The target, a DUF4367 domain-containing protein from Shouchella: MTLNKLLSGLFVFISLFTGGMEDPLTPDPNKPLGDVLPIEKAVQEFNYLYGIEVVLPQYLPIHYTTQGGSIDQGALRVDYMDQSNNELLSINVFVGEKHLESEKRAKEVLLNKNITGYHFIMPDSNINFLIFRQDGLTYIIALASHYKDNKVDELIKIANSI

The starting design, a 70-residue minibinder: MRLYAFRVTSTRARAAREALREVVPDPDDWRITEGALPSPDIGIYAARRGDDRVLFFFEGDELSVIVLDA

Structure prediction before any mutation:
Amino acid sequence: MTLNKLLSGLFVFISLFTGGMEDPLTPDPNKPLGDVLPIEKAVQEFNYLYGIEVVLPQYLPIHYTTQGGSIDQGALRVDYMDQSNNELLSINVFVGEKHLESEKRAKEVLLNKNITGYHFIMPDSNINFLIFRQDGLTYIIALASHYKDNKVDELIKIANSI
Amino acid sequence: MRLYAFRVTSTRARAAREALREVVPDPDDWRITEGALPSPDIGIYAARRGDDRVLFFFEGDELSVIVLDA
Repeated sequence: MTLNKLLSGLFVFISLFTGGMEDPLTPDPNKPLGDVLPIEKAVQEFNYLYGIEVVLPQYLPIHYTTQGGSIDQGALRVDYMDQSNNELLSINVFVGEKHLESEKRAKEVLLNKNITGYHFIMPDSNINFLIFRQDGLTYIIALASHYKDNKVDELIKIANSI
Repeated sequence: MRLYAFRVTSTRARAAREALREVVPDPDDWRITEGALPSPDIGIYAARRGDDRVLFFFEGDELSVIVLDA
């Protein structure tokens, strides 16, 4: 897919320009793209902007070499990644409680505080997802790890550590 | 919540825009935001319209799409 490799620079097209264009064809694998903040700052700013109290999970079951947070109008995204090993923990928080019950491909799991979570894997995906609502917020946790045999148990532990 | 899976046949930015056309009725009303980590195998994008969200998770040639609306 030679055209796709050449056009991977479209990610830079979405980025803010600073007076010149950078060639995105050789991205630095240790530098996040886009408007990325230190995680603590992203969480603090999100909580301030929306009058809420998101707390990061204390259980982080991956090794990571890159981490960062970002905010986009009522959405907070926190990422931990080991790029060399394609390990990912992504925590996405949205203001508001979304309707989750309509998707039959998701399996219900019980979390702490009697919260129902929804676990799913998309076809041909190695990424496992857990979605739940808590305190007026919607959480999506995405986990890709080759080290863990039971990713749903890891997702439950992550969610329960918030 | 609605879930969709697509095979990637173009760049990630283009594939996200193409998938958006398949999963929402008014795709031009949505803003796609870049949030991709620098990884050859995994990429994450989002789109928003008001309080509604679409998430795009790329893994190799596979795209997982999650539609969250109120």

The site runs across the target's strands, with a hydrophobic patch around Phe94, Phe120, Phe129 and Ile140 and a more polar stretch around Asp72, Arg77 and Asp79. Each design swaps residues in the best binder so far, called the baseline. All structures and binding changes here are computed, not measured.

## Design 1

Q: How are threonine 11 to serine, isoleucine 44 to valine, arginine 48 to lysine and glutamate 59 to tyrosine expected to affect binding?

A: Predicted binding falls sharply. Tyr59 reaches target His146 but loses hydrogen bonds to Ser125 and Asn126, while Val44 only grazes target Arg77 and Leu88. Lys48 keeps the salt bridge to target Asp72, and Ser11 makes no lasting contact. The pose shifts, and no single swap can be blamed.

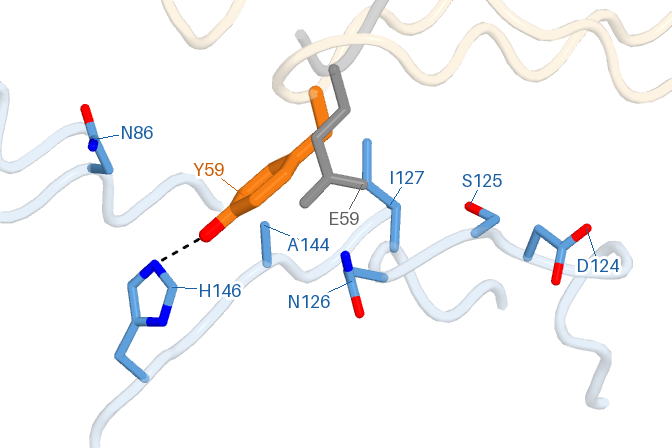
Glutamate 59 (gray) to tyrosine (orange), with target residues including Asn126, Ile127 and His146 in blue. The close-ups each come from a single predicted structure, whose polar contacts are dashed; the text follows the consensus of the predictions, so the two can differ.

## Design 2

Q: Is the isoleucine 44 to phenylalanine variant expected to bind less well than the baseline?

A: Yes, far less well, the model predicts. Ile44, on the binder's second strand, rests against target Arg77 and Leu88. With phenylalanine the binder cannot be placed reliably, perhaps because the ring fits that spot poorly.

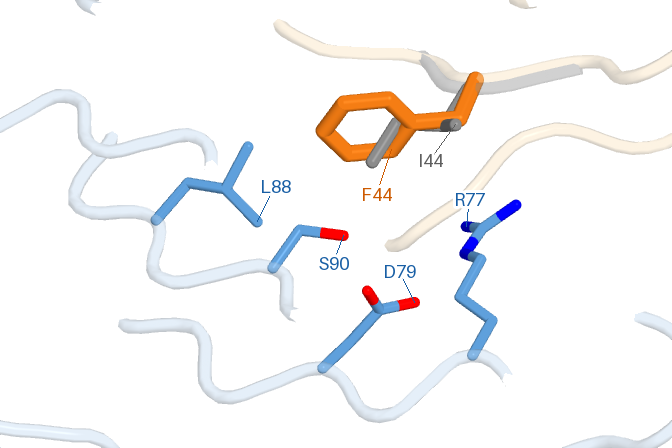
Isoleucine 44 to phenylalanine, overlaid on the earlier pose beside target Arg77 and Leu88.

## Design 3

Q: Does glutamate 62 to alanine favor predicted binding or disfavor it?

A: It favors predicted binding. Glu62, on the binder's fourth strand, holds a negative charge close to target Asp124. Alanine keeps the contact and probably relieves the repulsion, while binder Glu59 gains a hydrogen bond to the backbone of target Ile127. This becomes the baseline.

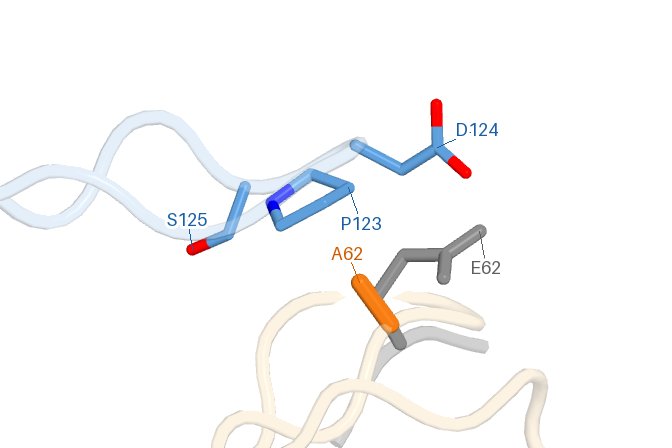
Glutamate 62 to alanine, beside target Pro123, Asp124 and Ser125.

## Design 4

Q: True or false: proline 38 to lysine would outperform the baseline.

A: False, it is predicted to do far worse. The backbone of binder Pro38 hydrogen-bonds to target Gln83, whereas the lysine variant yields no trustworthy pose. The loop, as it stands, may depend on proline's stiffness.

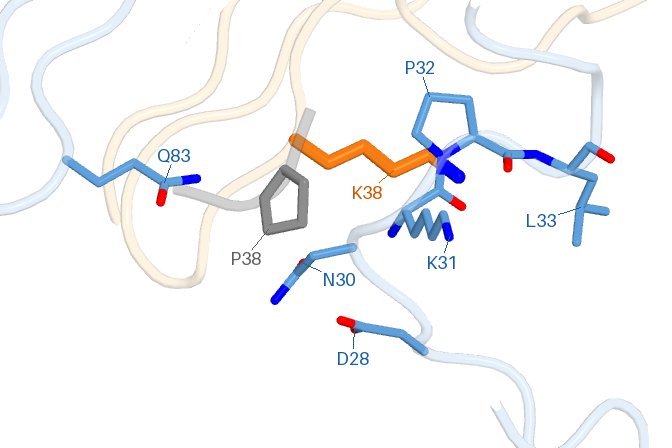
Proline 38 to lysine, overlaid on the earlier pose near target Lys31, Pro32 and Gln83.

## Design 5

Q: Will predicted binding be less tight after isoleucine 44 to glutamate, arginine 48 to leucine, leucine 55 to arginine and aspartate 69 to threonine?

A: Yes, it is predicted to be much less tight, with no dependable pose. Charges replace hydrophobic side chains facing target Leu88 and Phe94, and leucine cannot form a salt bridge with target Asp72. Any of these could contribute.

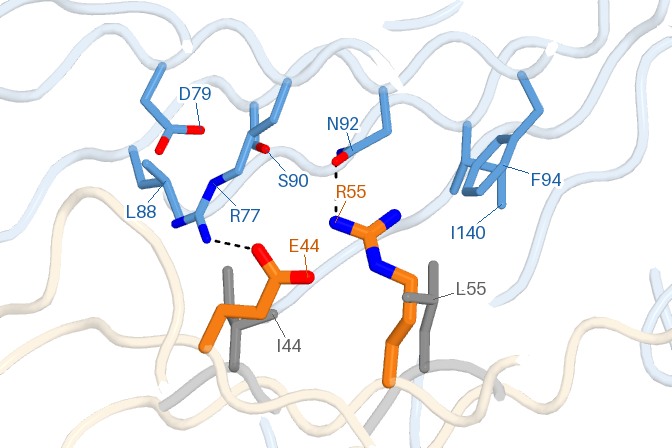
Leucine 55 to arginine and isoleucine 44 to glutamate, with target Arg77, Leu88 and Phe94.

## Design 6

Q: What is the expected outcome of phenylalanine 58 to alanine?

A: Much weaker binding is expected, and the model cannot settle on a pose. Binder Phe58 only brushes target Ile127, so contacts don't explain the loss. The ring may support the binder's own fold.

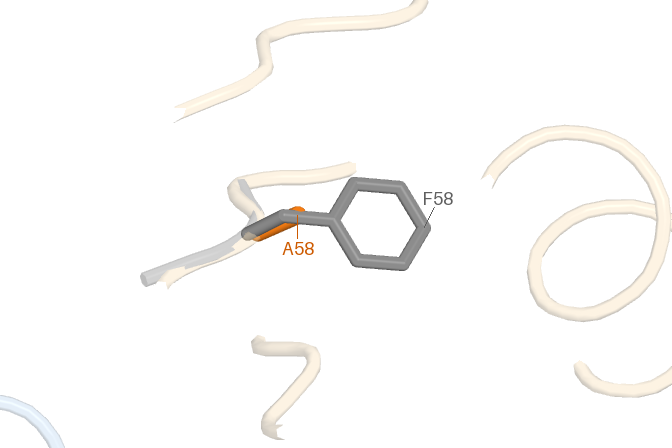
Phenylalanine 58 to alanine, with no target residue close enough to draw.

## Design 7

Q: Is the aspartate 51 to alanine variant expected to bind less well than the baseline?

A: Yes, predicted binding is far weaker. This binder loop residue loses its backbone hydrogen bond to target Lys98, and the pose shifts. Alanine has the same backbone, so aspartate's side chain may help shape the loop.

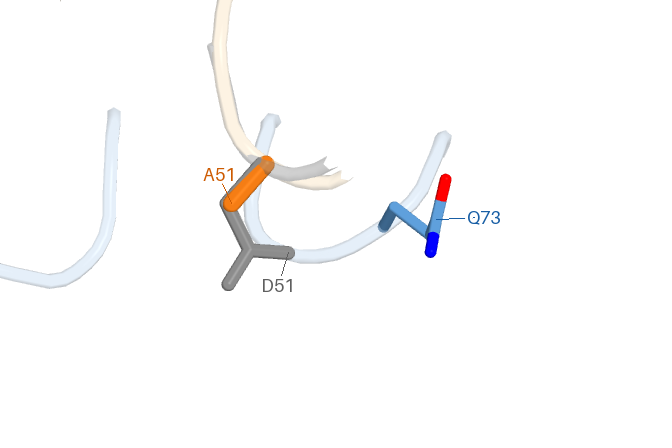
Aspartate 51 to alanine near target Gln73, with the old binder overlaid on the new pose.

## Design 8

Q: Do alanine 36 to glycine, proline 38 to lysine, glycine 43 to alanine and arginine 53 to histidine favor modelled binding?

A: They do, in the prediction, and all four join the baseline. Gly36 gains a backbone-to-backbone hydrogen bond with target Leu33, and Lys38 meets target Pro29 while keeping the bond to Gln83. His53 preserves arginine's contacts, and Ala43 has no steady ones. Binder Leu37 gains a backbone bond to target Asp79, though binder Arg48 loses its salt bridge.

Lys38 fares badly alone, so context matters. Flexible glycine may let the loop settle differently, but no design isolates it.

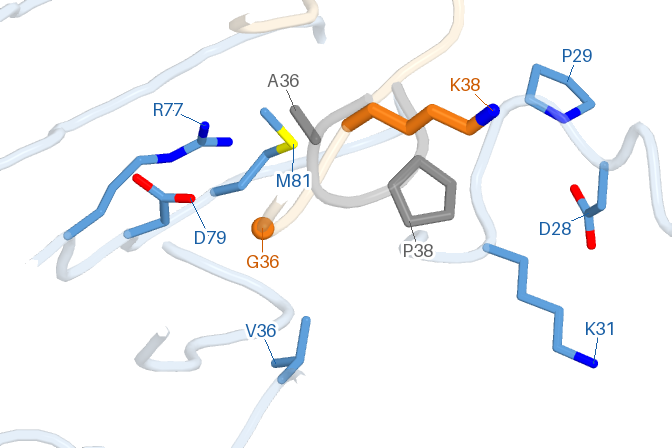
Proline 38 to lysine and alanine 36 to glycine, near target Pro29, Asp79 and Met81.

## Design 9

Q: True or false: leucine 3 to glutamine would outperform the baseline.

A: False, the two roughly tie in predicted binding. Gln3 still lies against target Phe120 and Met122, and a hydrogen bond to target Ser102 may offset lost contacts with Glu103 and Arg105. The baseline keeps leucine.

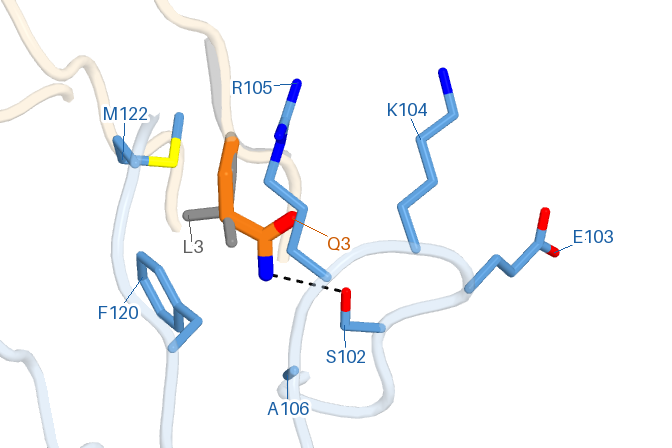
Leucine 3 to glutamine, beside target Ser102, Phe120 and Met122.

## Design 10

Q: Is the binder predicted to grip the target less tightly after isoleucine 66 to tyrosine?

A: Yes, far less tightly, as modelled. Binder Ile66 nestles among target Phe120, Phe129, Ile131 and Ile140. Tyrosine keeps the last three but loses Phe120, suggesting that a large ring with a polar tip suits this greasy patch poorly.

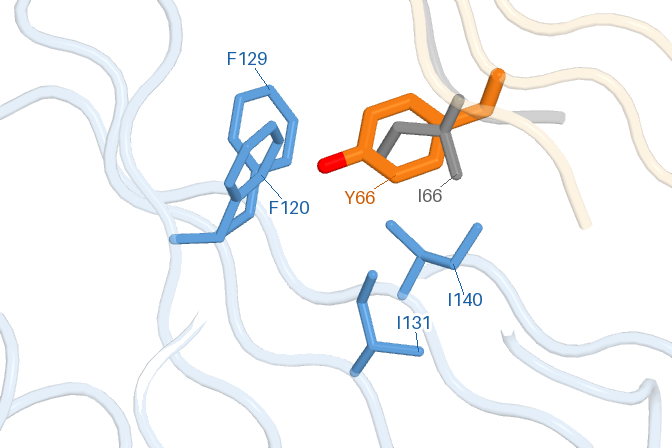
Isoleucine 66 to tyrosine, among target Phe120, Phe129, Ile131 and Ile140.

## Design 11

Q: What should we expect from alanine 47 to serine?

A: Much weaker predicted binding. Binder Ala47 only skims target Gln73, and serine makes no steady contact, yet the binder adopts a different pose. The contacts don't explain why.

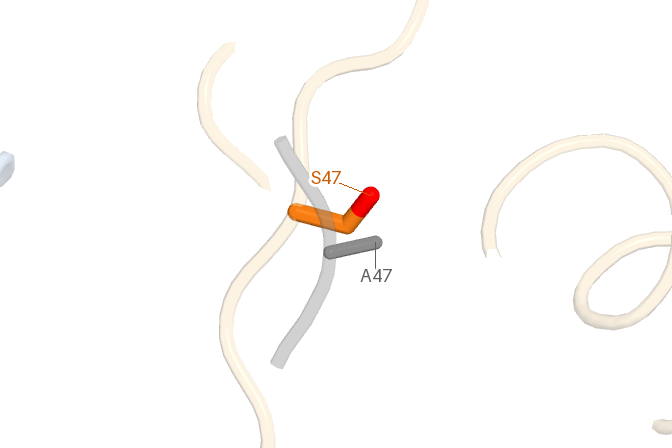
Alanine 47 to serine, with the old binder overlaid on the new pose and no target residue in range.

## Design 12

Q: Would methionine 1 to phenylalanine, glutamate 34 to isoleucine, glycine 36 to tryptophan and glutamate 59 to serine weaken predicted binding?

A: Yes, the model expects so. Phe1 keeps methionine's contacts, and Trp36 reaches target Pro32, Val36 and Asp79. But Trp36 loses the backbone bond to target Leu33, Ile34 loosens from that residue, and Ser59 gives up bonds to target Ser125 and Ile127. These losses may outweigh the added packing.

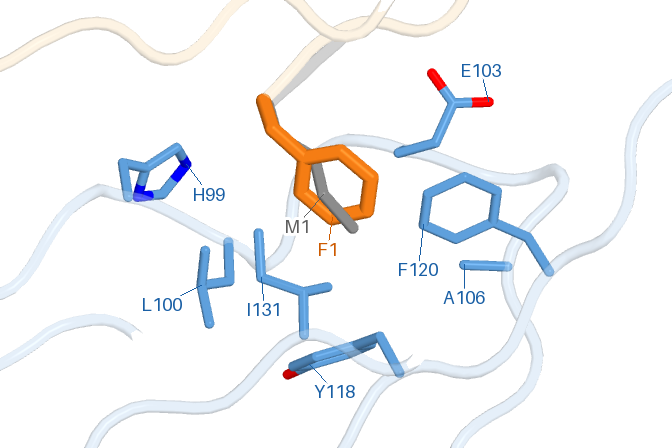
Methionine 1 to phenylalanine, among target Leu100, Tyr118, Phe120 and Ile131.

## Design 13

Q: Do leucine 3 to arginine, leucine 37 to isoleucine, glutamate 59 to glutamine and valine 65 to isoleucine favor computed binding?

A: They strongly disfavor predicted binding. Arg3 gains a salt bridge with target Glu103, but Ile37 loses target Pro32 and its backbone bond to Asp79, and Gln59 drops the bond to target Ile127. Ile65 stays marginal. Their separate effects are unknown.

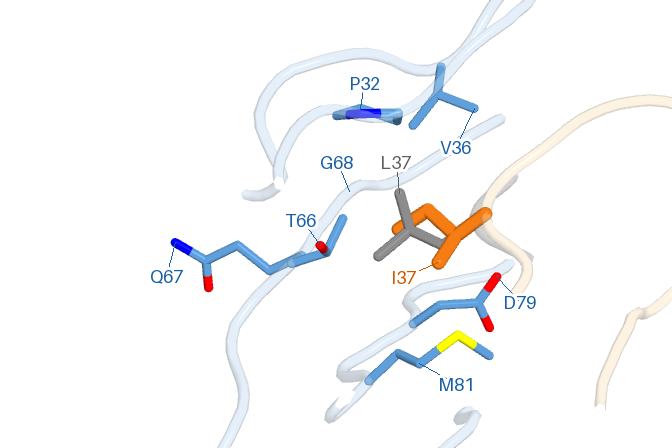
Leucine 37 to isoleucine, near target Pro32, Asp79 and Met81.

## Design 14

Q: True or false: leucine 68 to glutamate would outperform the baseline.

A: False, it is expected to bind less well. Glu68 forms a salt bridge with target Lys98 but leaves Thr138. The pose shifts, and binder Met1 loses target Tyr118 and Phe120. A charge beside target Phe94 may cost more than the bridge returns.

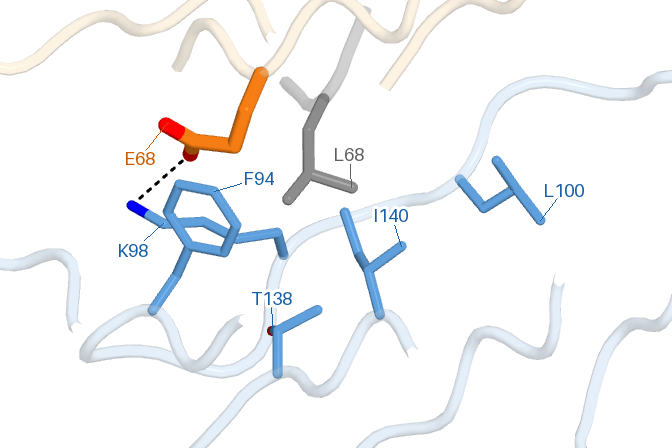
Leucine 68 to glutamate, beside target Phe94, Lys98 and Thr138.

## Design 15

Q: Is the target predicted to be held less tightly after aspartate 69 to tyrosine?

A: Yes, the computed drop is large. The backbone of binder Asp69 pairs with that of target His99. With tyrosine the pose shifts and that bond disappears, which may free the binder's tail.

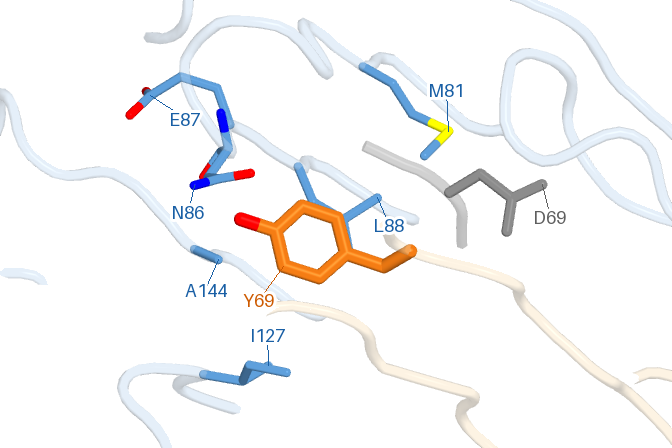
Aspartate 69 to tyrosine near target Asn86 and Leu88, with the old binder overlaid on the new pose.

## Design 16

Q: What is expected from alanine 5 to isoleucine, glutamate 34 to arginine, aspartate 51 to phenylalanine and glutamate 59 to leucine?

A: Greatly diminished binding is predicted. Ile5 and Arg34 keep the same partners, and Phe51 adds packing against target Tyr50. Leu59's side chain, however, cannot hydrogen-bond to the target's Ser125 to Ile127 loop. Losing either Glu59 or Asp51 from the binder may matter.

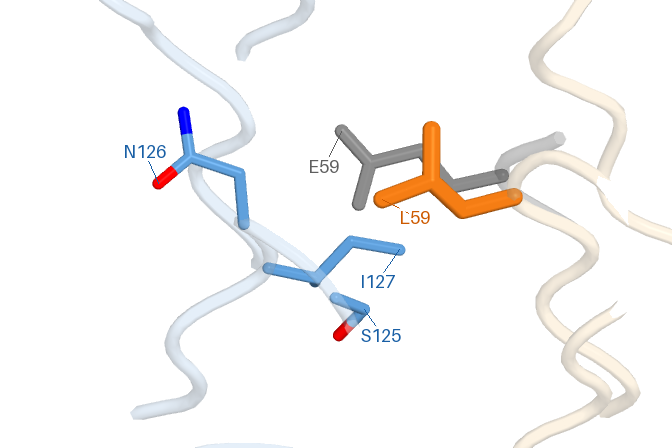
Glutamate 59 to leucine, beside target Ser125, Asn126 and Ile127.

## Design 17

Q: Is the arginine 31 to isoleucine variant predicted to bind less well than the baseline?

A: No, about as well in the model. Ile31 loses a backbone bond to target Gln73, but binder Arg48 regains bonds to target Asp72 and Gln73, perhaps compensating. The baseline keeps arginine.

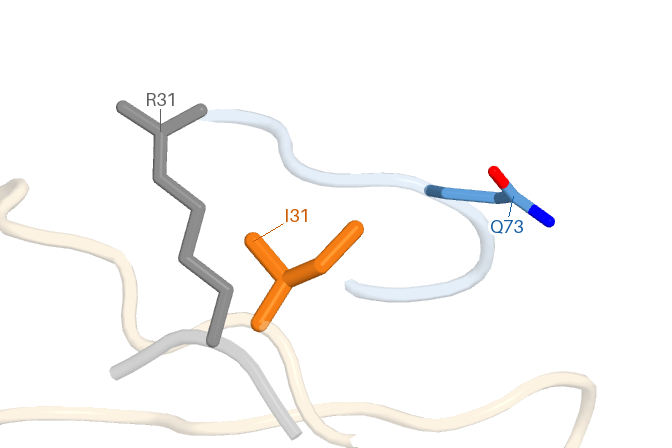
Arginine 31 to isoleucine, near target Gln73.

## Design 18

Q: Do lysine 38 to arginine, alanine 46 to serine, glutamate 59 to glycine and leucine 68 to phenylalanine favor modelled binding?

A: No, predicted binding drops steeply. Arg38 hydrogen-bonds to the target backbone around Pro29, and Phe68 reaches target Leu100 and Ile140. Yet Ser46 leaves target Gln73, and Gly59 loses its hydrogen bonds and may unsettle its strand. No one swap is isolated here.

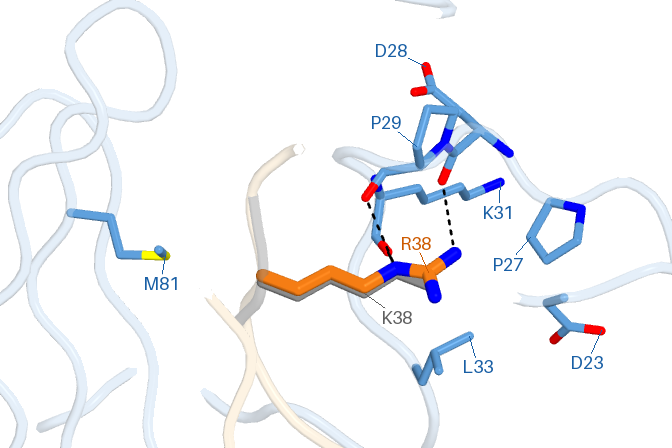
Lysine 38 to arginine, near target Asp28, Pro29 and Lys31.

## What this target wants

The best design is Design 8: MRLYAFRVTSTRARAAREALREVVPDPDDWRITEGGLKSPDIAIYAARRGDDHVLFFFEGDALSVIVLDA

It combines glutamate 62 to alanine with alanine 36 to glycine, proline 38 to lysine, glycine 43 to alanine and arginine 53 to histidine. It is predicted to bind far better than the start, with a confidently modelled interface.

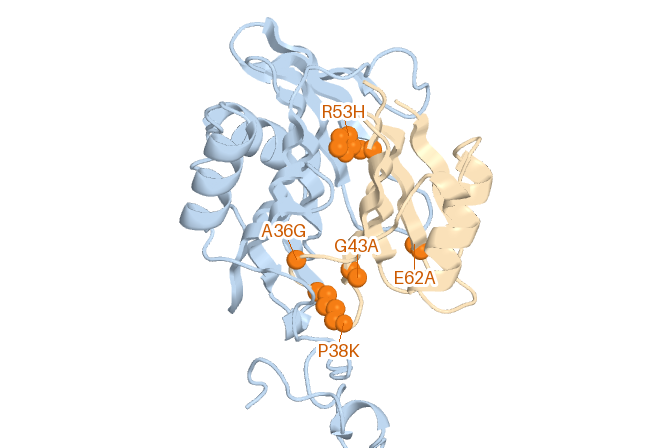
The final complex, with the target pale blue, the binder pale orange and side chains changed from the start as orange spheres.

The predictions favor hydrophobic binder residues over the target's aromatic patch: Met1, Leu3, Leu55, Phe57, Ile66 and Leu68. Glutamine is tolerated at position 3, but tyrosine at 66 and glutamate at 68 are disfavored. Beside target Arg77, no tested replacement matches binder Ile44.

Around the edges, they favor a small neutral residue at 62, facing target Asp124, and a loop whose Gly36 and Leu37 backbones bond to target Leu33 and Asp79. Binder Glu59 looks worth keeping for its hydrogen bonds, although it is only ever replaced alongside other swaps.

The predictions also warn against introducing Lys38 on its own, or casually replacing binder Ala47, Asp51, Phe58 and Asp69. These four side chains do little at the interface, yet a single swap at each sharply weakens predicted binding, possibly because they help hold the binder in shape.